A tyrosine, with its flat aromatic ring and polar tip, sits on a helix toward the C-terminal end of our target, a MalT-like TPR region domain-containing protein from Bacteroidota. The design facing this protein is a helical minibinder of 70 residues.

Target sequence, possibly one domain of the full protein: MKNEEVLKLIEEMSQVLSMLIELRKGGRFREALEKIDKALLDYFECDSDFMYSISEDFLVDALKQDKGLSLEQMSSLADILTEKGDILLEQNNLKESQKVLKNSLKIYYFLNENQDFFSFKNMNKMVLINDKLAKINVKIGN

Starting binder: MTEEEIFEKAGELTEEAIHNQIKDKELIEEAKELLELASESLKKQDEEIGKAGREFIEKQVEKLDEIENQ

A model of the two together, with the target as the first chain:
Amino acid sequence: MKNEEVLKLIEEMSQVLSMLIELRKGGRFREALEKIDKALLDYFECDSDFMYSISEDFLVDALKQDKGLSLEQMSSLADILTEKGDILLEQNNLKESQKVLKNSLKIYYFLNENQDFFSFKNMNKMVLINDKLAKINVKIGN
Amino acid sequence: MTEEEIFEKAGELTEEAIHNQIKDKELIEEAKELLELASESLKKQDEEIGKAGREFIEKQVEKLDEIENQ
């Protein structure tokens, strides 16, 4: 029962991720960000207050303990945060992109400690995020 | 070849060889070459990400060596 509910939510999130990618590539950033914020709330209980206030150092613990997210749910969340970071970067919103991408990296790093979720695909995502963070640092003078 | 292409191709060849137990020397050497390129690209990452990635890659090379030496 609970596993079936979680699997259904993860499948729905895969569909949401596909839509977000198409919206981003199509330059429909406002619509994509609205859908991201709704998905964060509806699927992960991550409202704007939580996302604004949470430190990357406490993010994984809060997701596990307070929100009860599974490793699969955390993987989907990291993917959505990466899309959000990409959109914010394309909008030249560097500080907010940096915060979101660092949060996504923290989740991927935690997933790496669980070898079932570490993959060439995840490694590629982490490398791409680090490259983006390096470019952001150059642009803001760090 | 971009870093994204390196990771995608490395993963494709390595997973194909390991899953199907393919002993073709040319395929295994190509996979190992791509894995080395992927490992080299990880040197520019931060210490935690780079170490985890290189350890994962080392395990894939070990699996390829086991196949080659059967």

Every structure and binding outcome here is a computer prediction, with nothing measured at the bench. Each trial makes one or two mutations in the parent sequence, meaning the best binder so far.

## Trial 1: K44L and D46L

Problem: To begin with a basic question, what do K44L and D46L do to predicted affinity?

Solution: They reduce it. Leucines replace charged residues in the binder's helix 2 and the following loop. Neither version docks convincingly, so contacts cannot explain the drop, and the parent sequence stays.

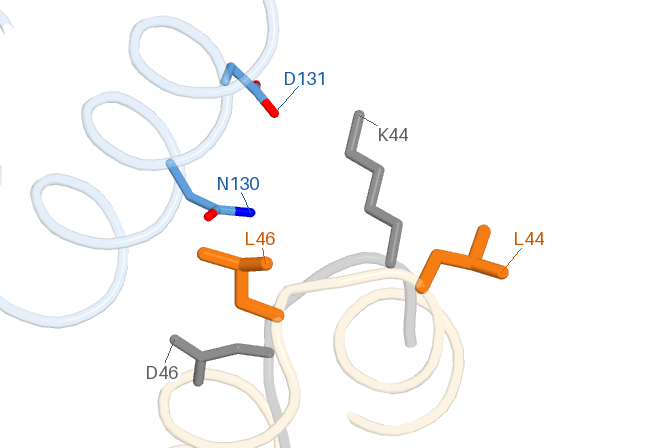
K44L and D46L near target N130 and D131, with old side chains in gray, new ones in orange and target residues in blue. In every panel, a dashed line is a polar contact in that particular model; the text counts only contacts that most of the models share.

## Trial 2: E4L and I49Y

Problem: In the model, do E4L and I49Y tighten or loosen the complex?

Solution: Neither; it is about the same. Binder helix 1 loses a negative charge and helix 3 gains an aromatic ring, but the binder's placement remains uncertain. Neither mutation is kept.

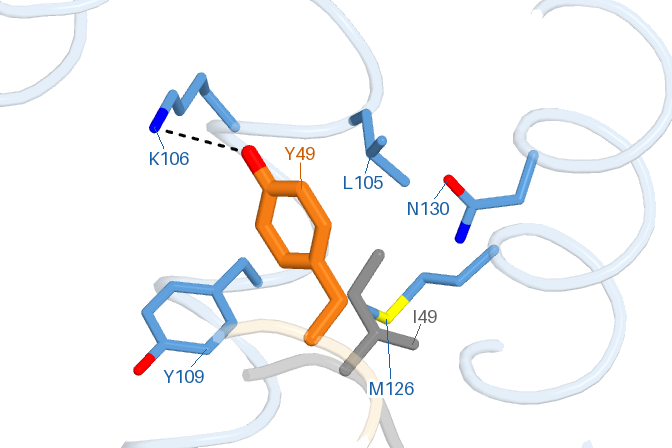
I49Y with target L105, K106, Y109, M126 and N130.

## Trial 3: G11F and L35F

Problem: Does the variant with G11F and L35F outperform the parent sequence in predicted binding?

Solution: No, it underperforms. Phenylalanines add bulk to binder helices 1 and 2, especially where glycine had no side chain. There is no reliable docking to show which is responsible, and both are dropped.

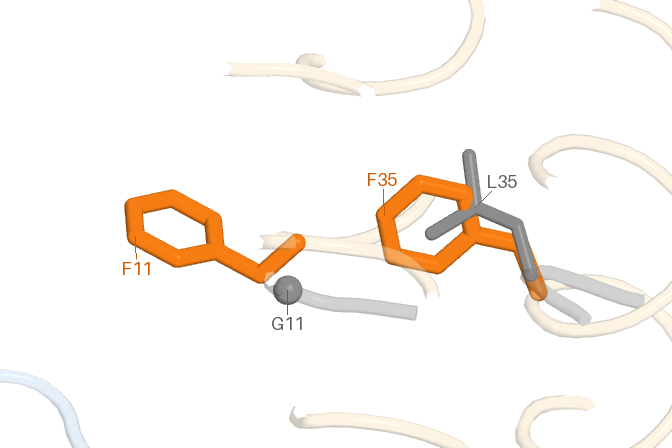
G11F and L35F, with the old binder laid onto the new pose and no target residue close enough to draw.

## Trial 4: Q45N

Problem: What does Q45N do to modelled binding?

Solution: It leaves binding essentially unchanged. This binder loop residue keeps its amide on a shorter arm. Where the glutamine could not be placed with confidence, the asparagine grazes target V127, N130 and D131. That light contact brings no clear gain, so the glutamine stays.

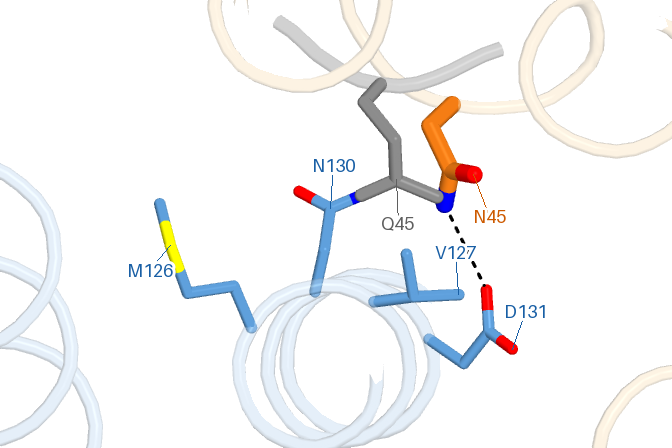
Q45N with target M126, V127, N130 and D131.

## Trial 5: F7H and E48T

Problem: Frankly, are F7H and E48T bad news for predicted binding?

Solution: No, the news is neutral. Binder helix 1 gets a more polar ring and helix 3 loses a charge. The complex is unsettled before and after, and the parent sequence stands.

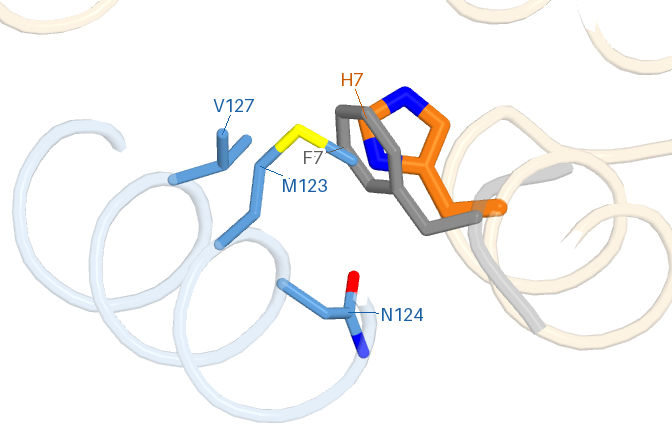
F7H with target M123, N124 and V127.

## Trial 6: G11A

Problem: Is the G11A variant predicted to bind worse than the parent sequence?

Solution: No, they are comparable. Alanine generally suits a helix better than glycine, but the extra methyl on binder helix 1 yields no definite docking and is not carried forward.

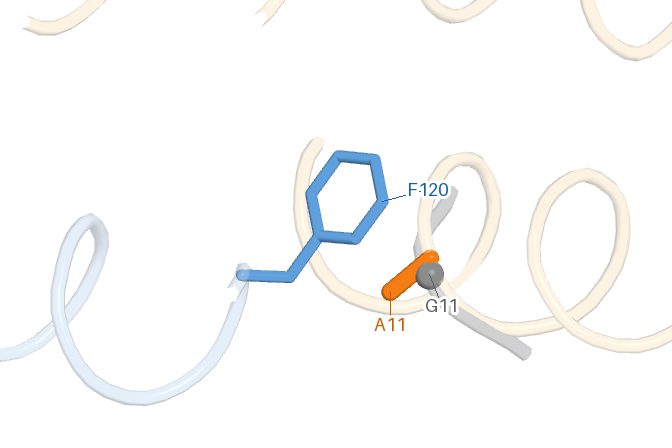
G11A with target F120.

## Trial 7: G11I and Q45R

Problem: What do G11I and Q45R do to computed affinity?

Solution: They lower it. Binder helix 1 takes a branched side chain and the loop takes a long, positive one. No dependable contacts explain the loss, and both are discarded.

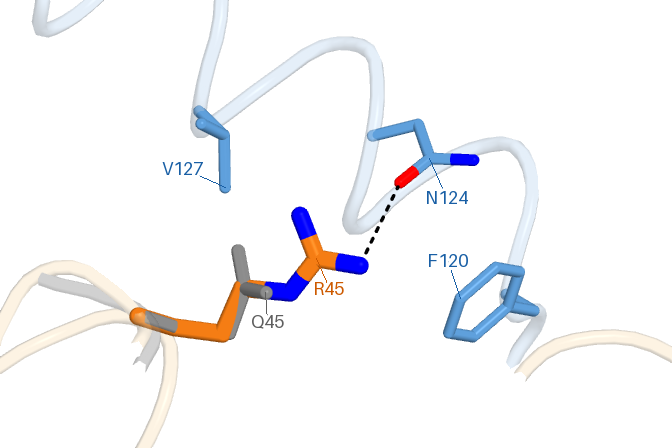
Q45R with target F120, N124 and V127, the old binder laid onto the new pose.

## Trial 8: E48L and I49L

Problem: Do E48L and I49L tighten or loosen the modelled complex?

Solution: They tighten it, and both enter the parent sequence. The previously uncertain binder now has a defined position. On its helix 3, L48 rests against target Y109, while L49 nestles among target Y109, M126 and V127.

An aromatic ring, a methionine and a valine make a greasy patch, a natural partner for leucine. Isoleucine is greasy too, but branches closer to the backbone, so shape may matter. This trial cannot divide the credit between the two mutations.

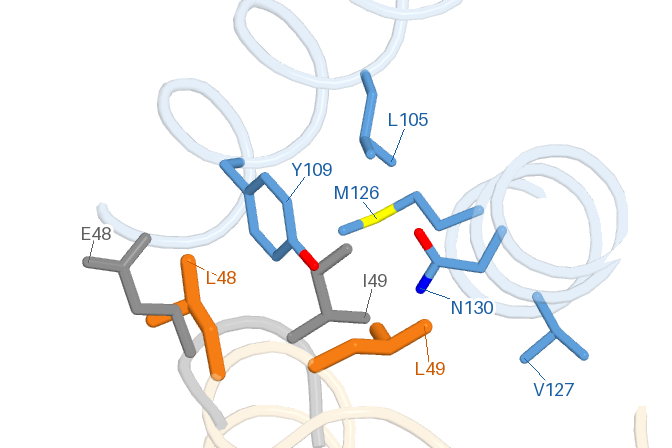
E48L and I49L with target L105, Y109, M126, V127 and N130.

## Trial 9: L48A and G53N

Problem: Is the variant with L48A and G53N expected to outperform the parent sequence at binding?

Solution: No, it underperforms and is dropped. In the parent's helix 3, L48 leans on target Y109 and G53 skims target F118 and M123. The variant has no trustworthy placement. Alanine may cover too little of the tyrosine, or asparagine may crowd a close approach that glycine allows.

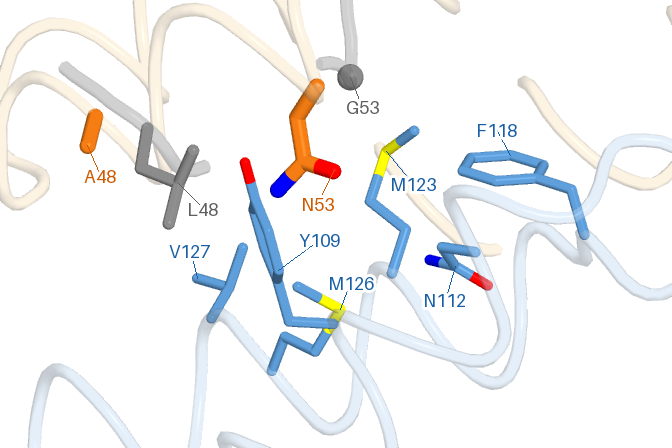
L48A and G53N with target residues including Y109, F118 and M123.

## Trial 10: A10R and G53S

Problem: How do A10R and G53S affect predicted binding?

Solution: They impair it severely, so neither is kept. Beforehand, A10 on binder helix 1 brushes target F120, and binder G53 lightly meets target F118 and M123. Afterward, the docking is uncertain. Larger, more polar side chains plausibly fit poorly beside these nonpolar residues, though either mutation could be responsible.

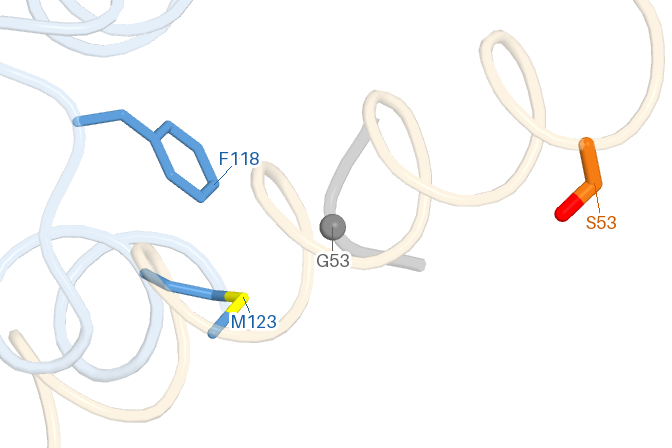
G53S with target F118 and M123, the variant laid onto the earlier design's pose.

## Trial 11: E3W and G11Y

Problem: Honestly, are E3W and G11Y bad news for binding in the model?

Solution: Yes, it suffers badly, and the parent sequence stays. On binder helix 1, E3 only just reaches target V127 and G11 only just reaches target F120. With two large rings in their place, the binder no longer settles. A light contact need not mean there is room to fill.

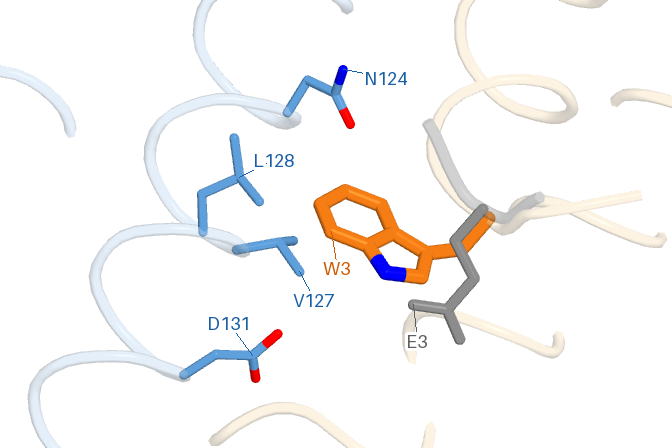
E3W with target N124, V127, L128 and D131.

## Trial 12: Q45E and L49Q

Problem: Is the variant with Q45E and L49Q a worse predicted binder than the parent sequence?

Solution: Yes, far worse, and it is discarded. Binder Q45 lies against target V127 and hydrogen bonds to target N130, while binder L49 occupies the greasy patch. The variant loses this defined arrangement. Glutamate cannot donate a hydrogen bond as glutamine does, and an amide at 49 is costly to bury, so both may contribute.

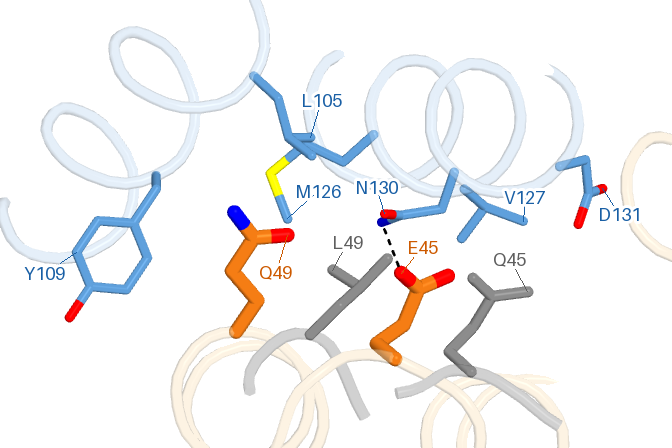
Q45E and L49Q with target residues including Y109, M126, V127, N130 and D131.

## Trial 13: L49E and K59A

Problem: Put simply, what do L49E and K59A do to predicted affinity?

Solution: They reduce it sharply and are not kept. Both sit on binder helix 3, where K59 has no consistent target partner but L49 contacts target Y109, M126 and V127. The variant cannot be placed reliably. A charge in that nonpolar patch is the likelier cause, although K59A is not tested alone.

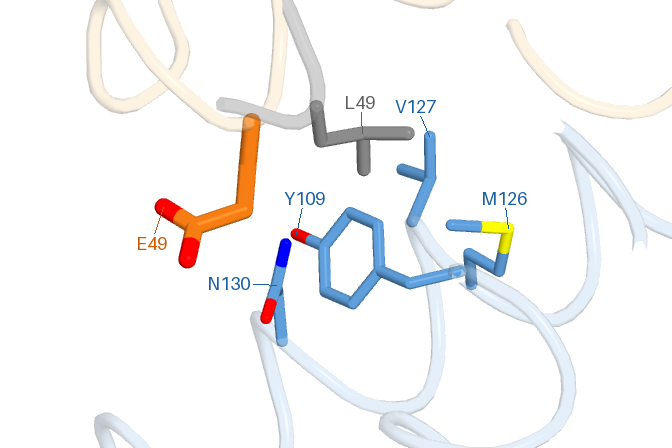
L49E with target Y109, M126, V127 and N130, the variant laid onto the earlier design's pose.

## Trial 14: L49K

Problem: Does L49K tighten or loosen the computed complex?

Solution: It loosens it greatly, so leucine stays. This single mutation is enough to turn defined packing against target Y109, M126 and V127 into uncertain docking. Together with the glutamine and glutamate variants, it suggests that the patch disfavors a polar tip, whether neutral, negative or positive.

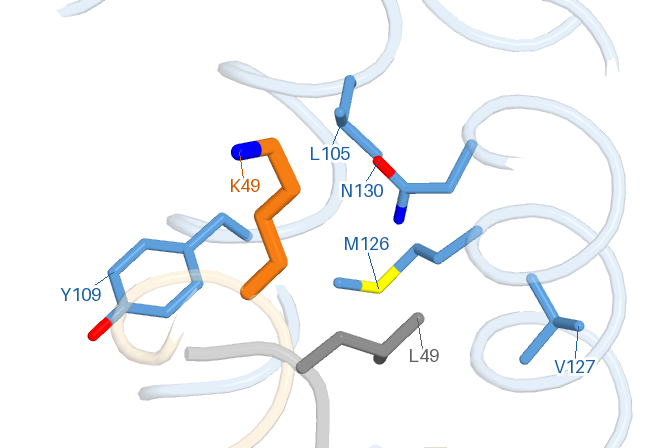
L49K with target L105, Y109, M126, V127 and N130.

## Trial 15: F56Q

Problem: What does F56Q do to predicted binding?

Solution: It enhances it greatly and joins the parent sequence. On binder helix 3, F56 presses against target F118, S119, F120 and M123. Q56 keeps the contact with F118 and makes hydrogen bonds to target Q115 and the backbone of target N112.

The interface also shifts elsewhere. Binder D46 switches its hydrogen bond from target Y109 to target N130. Binder L49 gains a backbone hydrogen bond to that tyrosine and packs against that asparagine, while binder L42 loses contact with target M123. Glutamine probably suits this polar edge because it offers bonds that phenylalanine cannot, and its slimmer shape may let the helix seat differently.

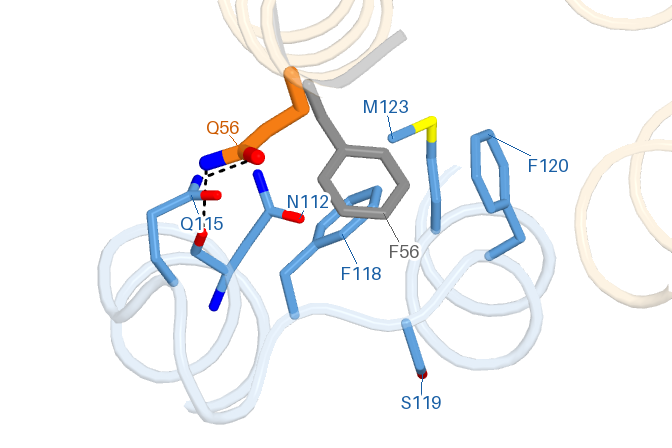
F56Q with target N112, Q115, F118, S119, F120 and M123.

## Trial 16: Q45R and D46A

Problem: Are Q45R and D46A bad news for modelled binding?

Solution: Yes, it suffers heavily, and both are rejected. In the parent's loop, Q45 rests on target V127 and hydrogen bonds to target N130 and D131, while binder D46 also bonds to N130. The variant has no clear docking. Alanine cannot make the side-chain bond and arginine may be too long, but their effects are not separated.

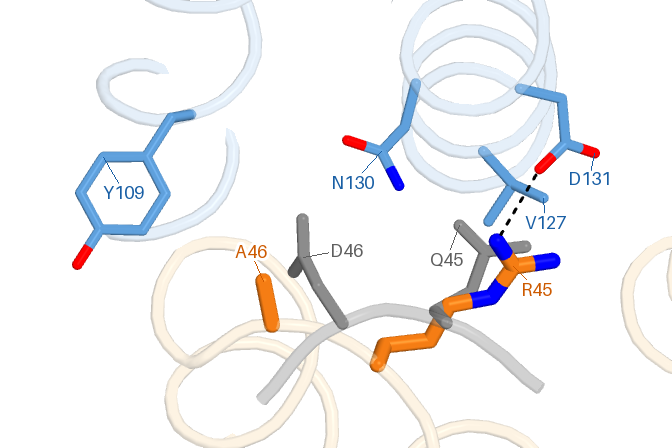
Q45R and D46A with target Y109, V127, N130 and D131.

## Trial 17: A38V and L48E

Problem: Is the variant with A38V and L48E predicted to bind worse than the parent sequence?

Solution: No, it is better, and both mutations carry forward. On binder helix 2, A38 has no steady partner, whereas V38 grazes target M123, and binder L42 regains its contact with that methionine.

Binder position 48 returns to its original glutamate and still packs against target Y109, presumably through the carbon stretch of its side chain. Leucine therefore looks dispensable there, though neither mutation can claim the gain alone.

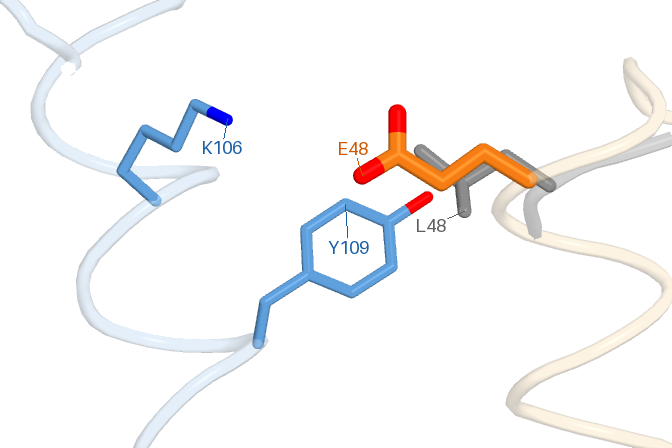
L48E with target K106 and Y109.

## Trial 18: L35F

Problem: What does L35F do to predicted affinity?

Solution: It raises it, and the mutation is kept. Both the old and new side chains on binder helix 2 pack against target F120, so the gain may come from a broader, ring-against-ring fit. The same mutation was part of a losing pair in trial 3, where it came with G11F in a binder that had no settled interface.

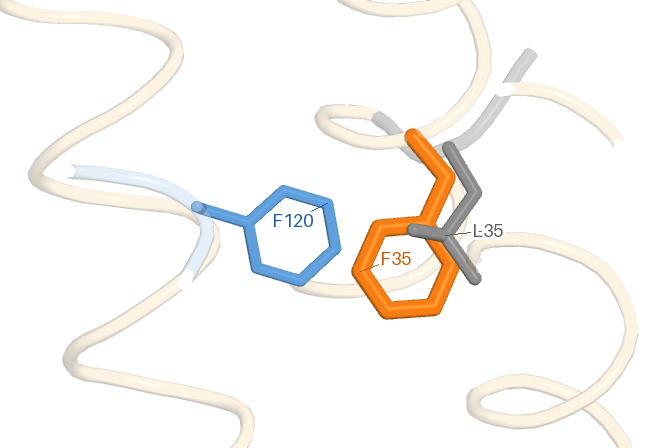
L35F with target F120.

## What this target wants

The best design is the one from trial 18. It differs from the start by L35F, A38V, I49L and F56Q, has a confidently modelled interface, and is predicted to bind far better.

Final binder: MTEEEIFEKAGELTEEAIHNQIKDKELIEEAKELFELVSESLKKQDEELGKAGREQIEKQVEKLDEIENQ

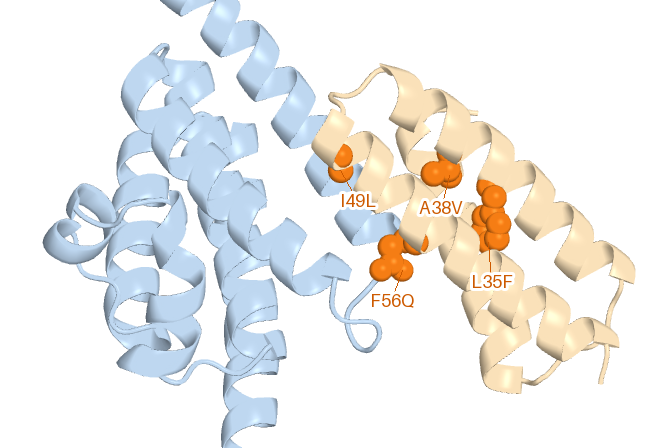
The whole final complex, with the target in pale blue, the binder in pale orange and the side chains that differ from the start as orange spheres.

The predictions favor a binder that covers two nonpolar areas. Leucine at binder position 49 fits among target Y109, M126 and V127, with binder E48 alongside the tyrosine. Target F120 is surrounded by binder A10, T14, F35, V38 and Q60, with phenylalanine preferred to leucine at 35. Between these areas, binder F7 and L42 cover target M123.

At the edges, the predictions favor hydrogen-bonding side chains. Binder Q45 and D46 engage target N130, and Q45 also reaches target D131. At the other end, glutamine at binder position 56 bonds to target Q115 and the N112 backbone, doing much better than phenylalanine, and binder K63 also bonds to Q115.

The clearest thing to avoid is a charged or polar side chain at binder position 49. Paired mutations also argue, less directly, against replacing the loop's hydrogen-bonding residues with unlike ones, or adding bulk at the small binder positions 10, 11 and 53.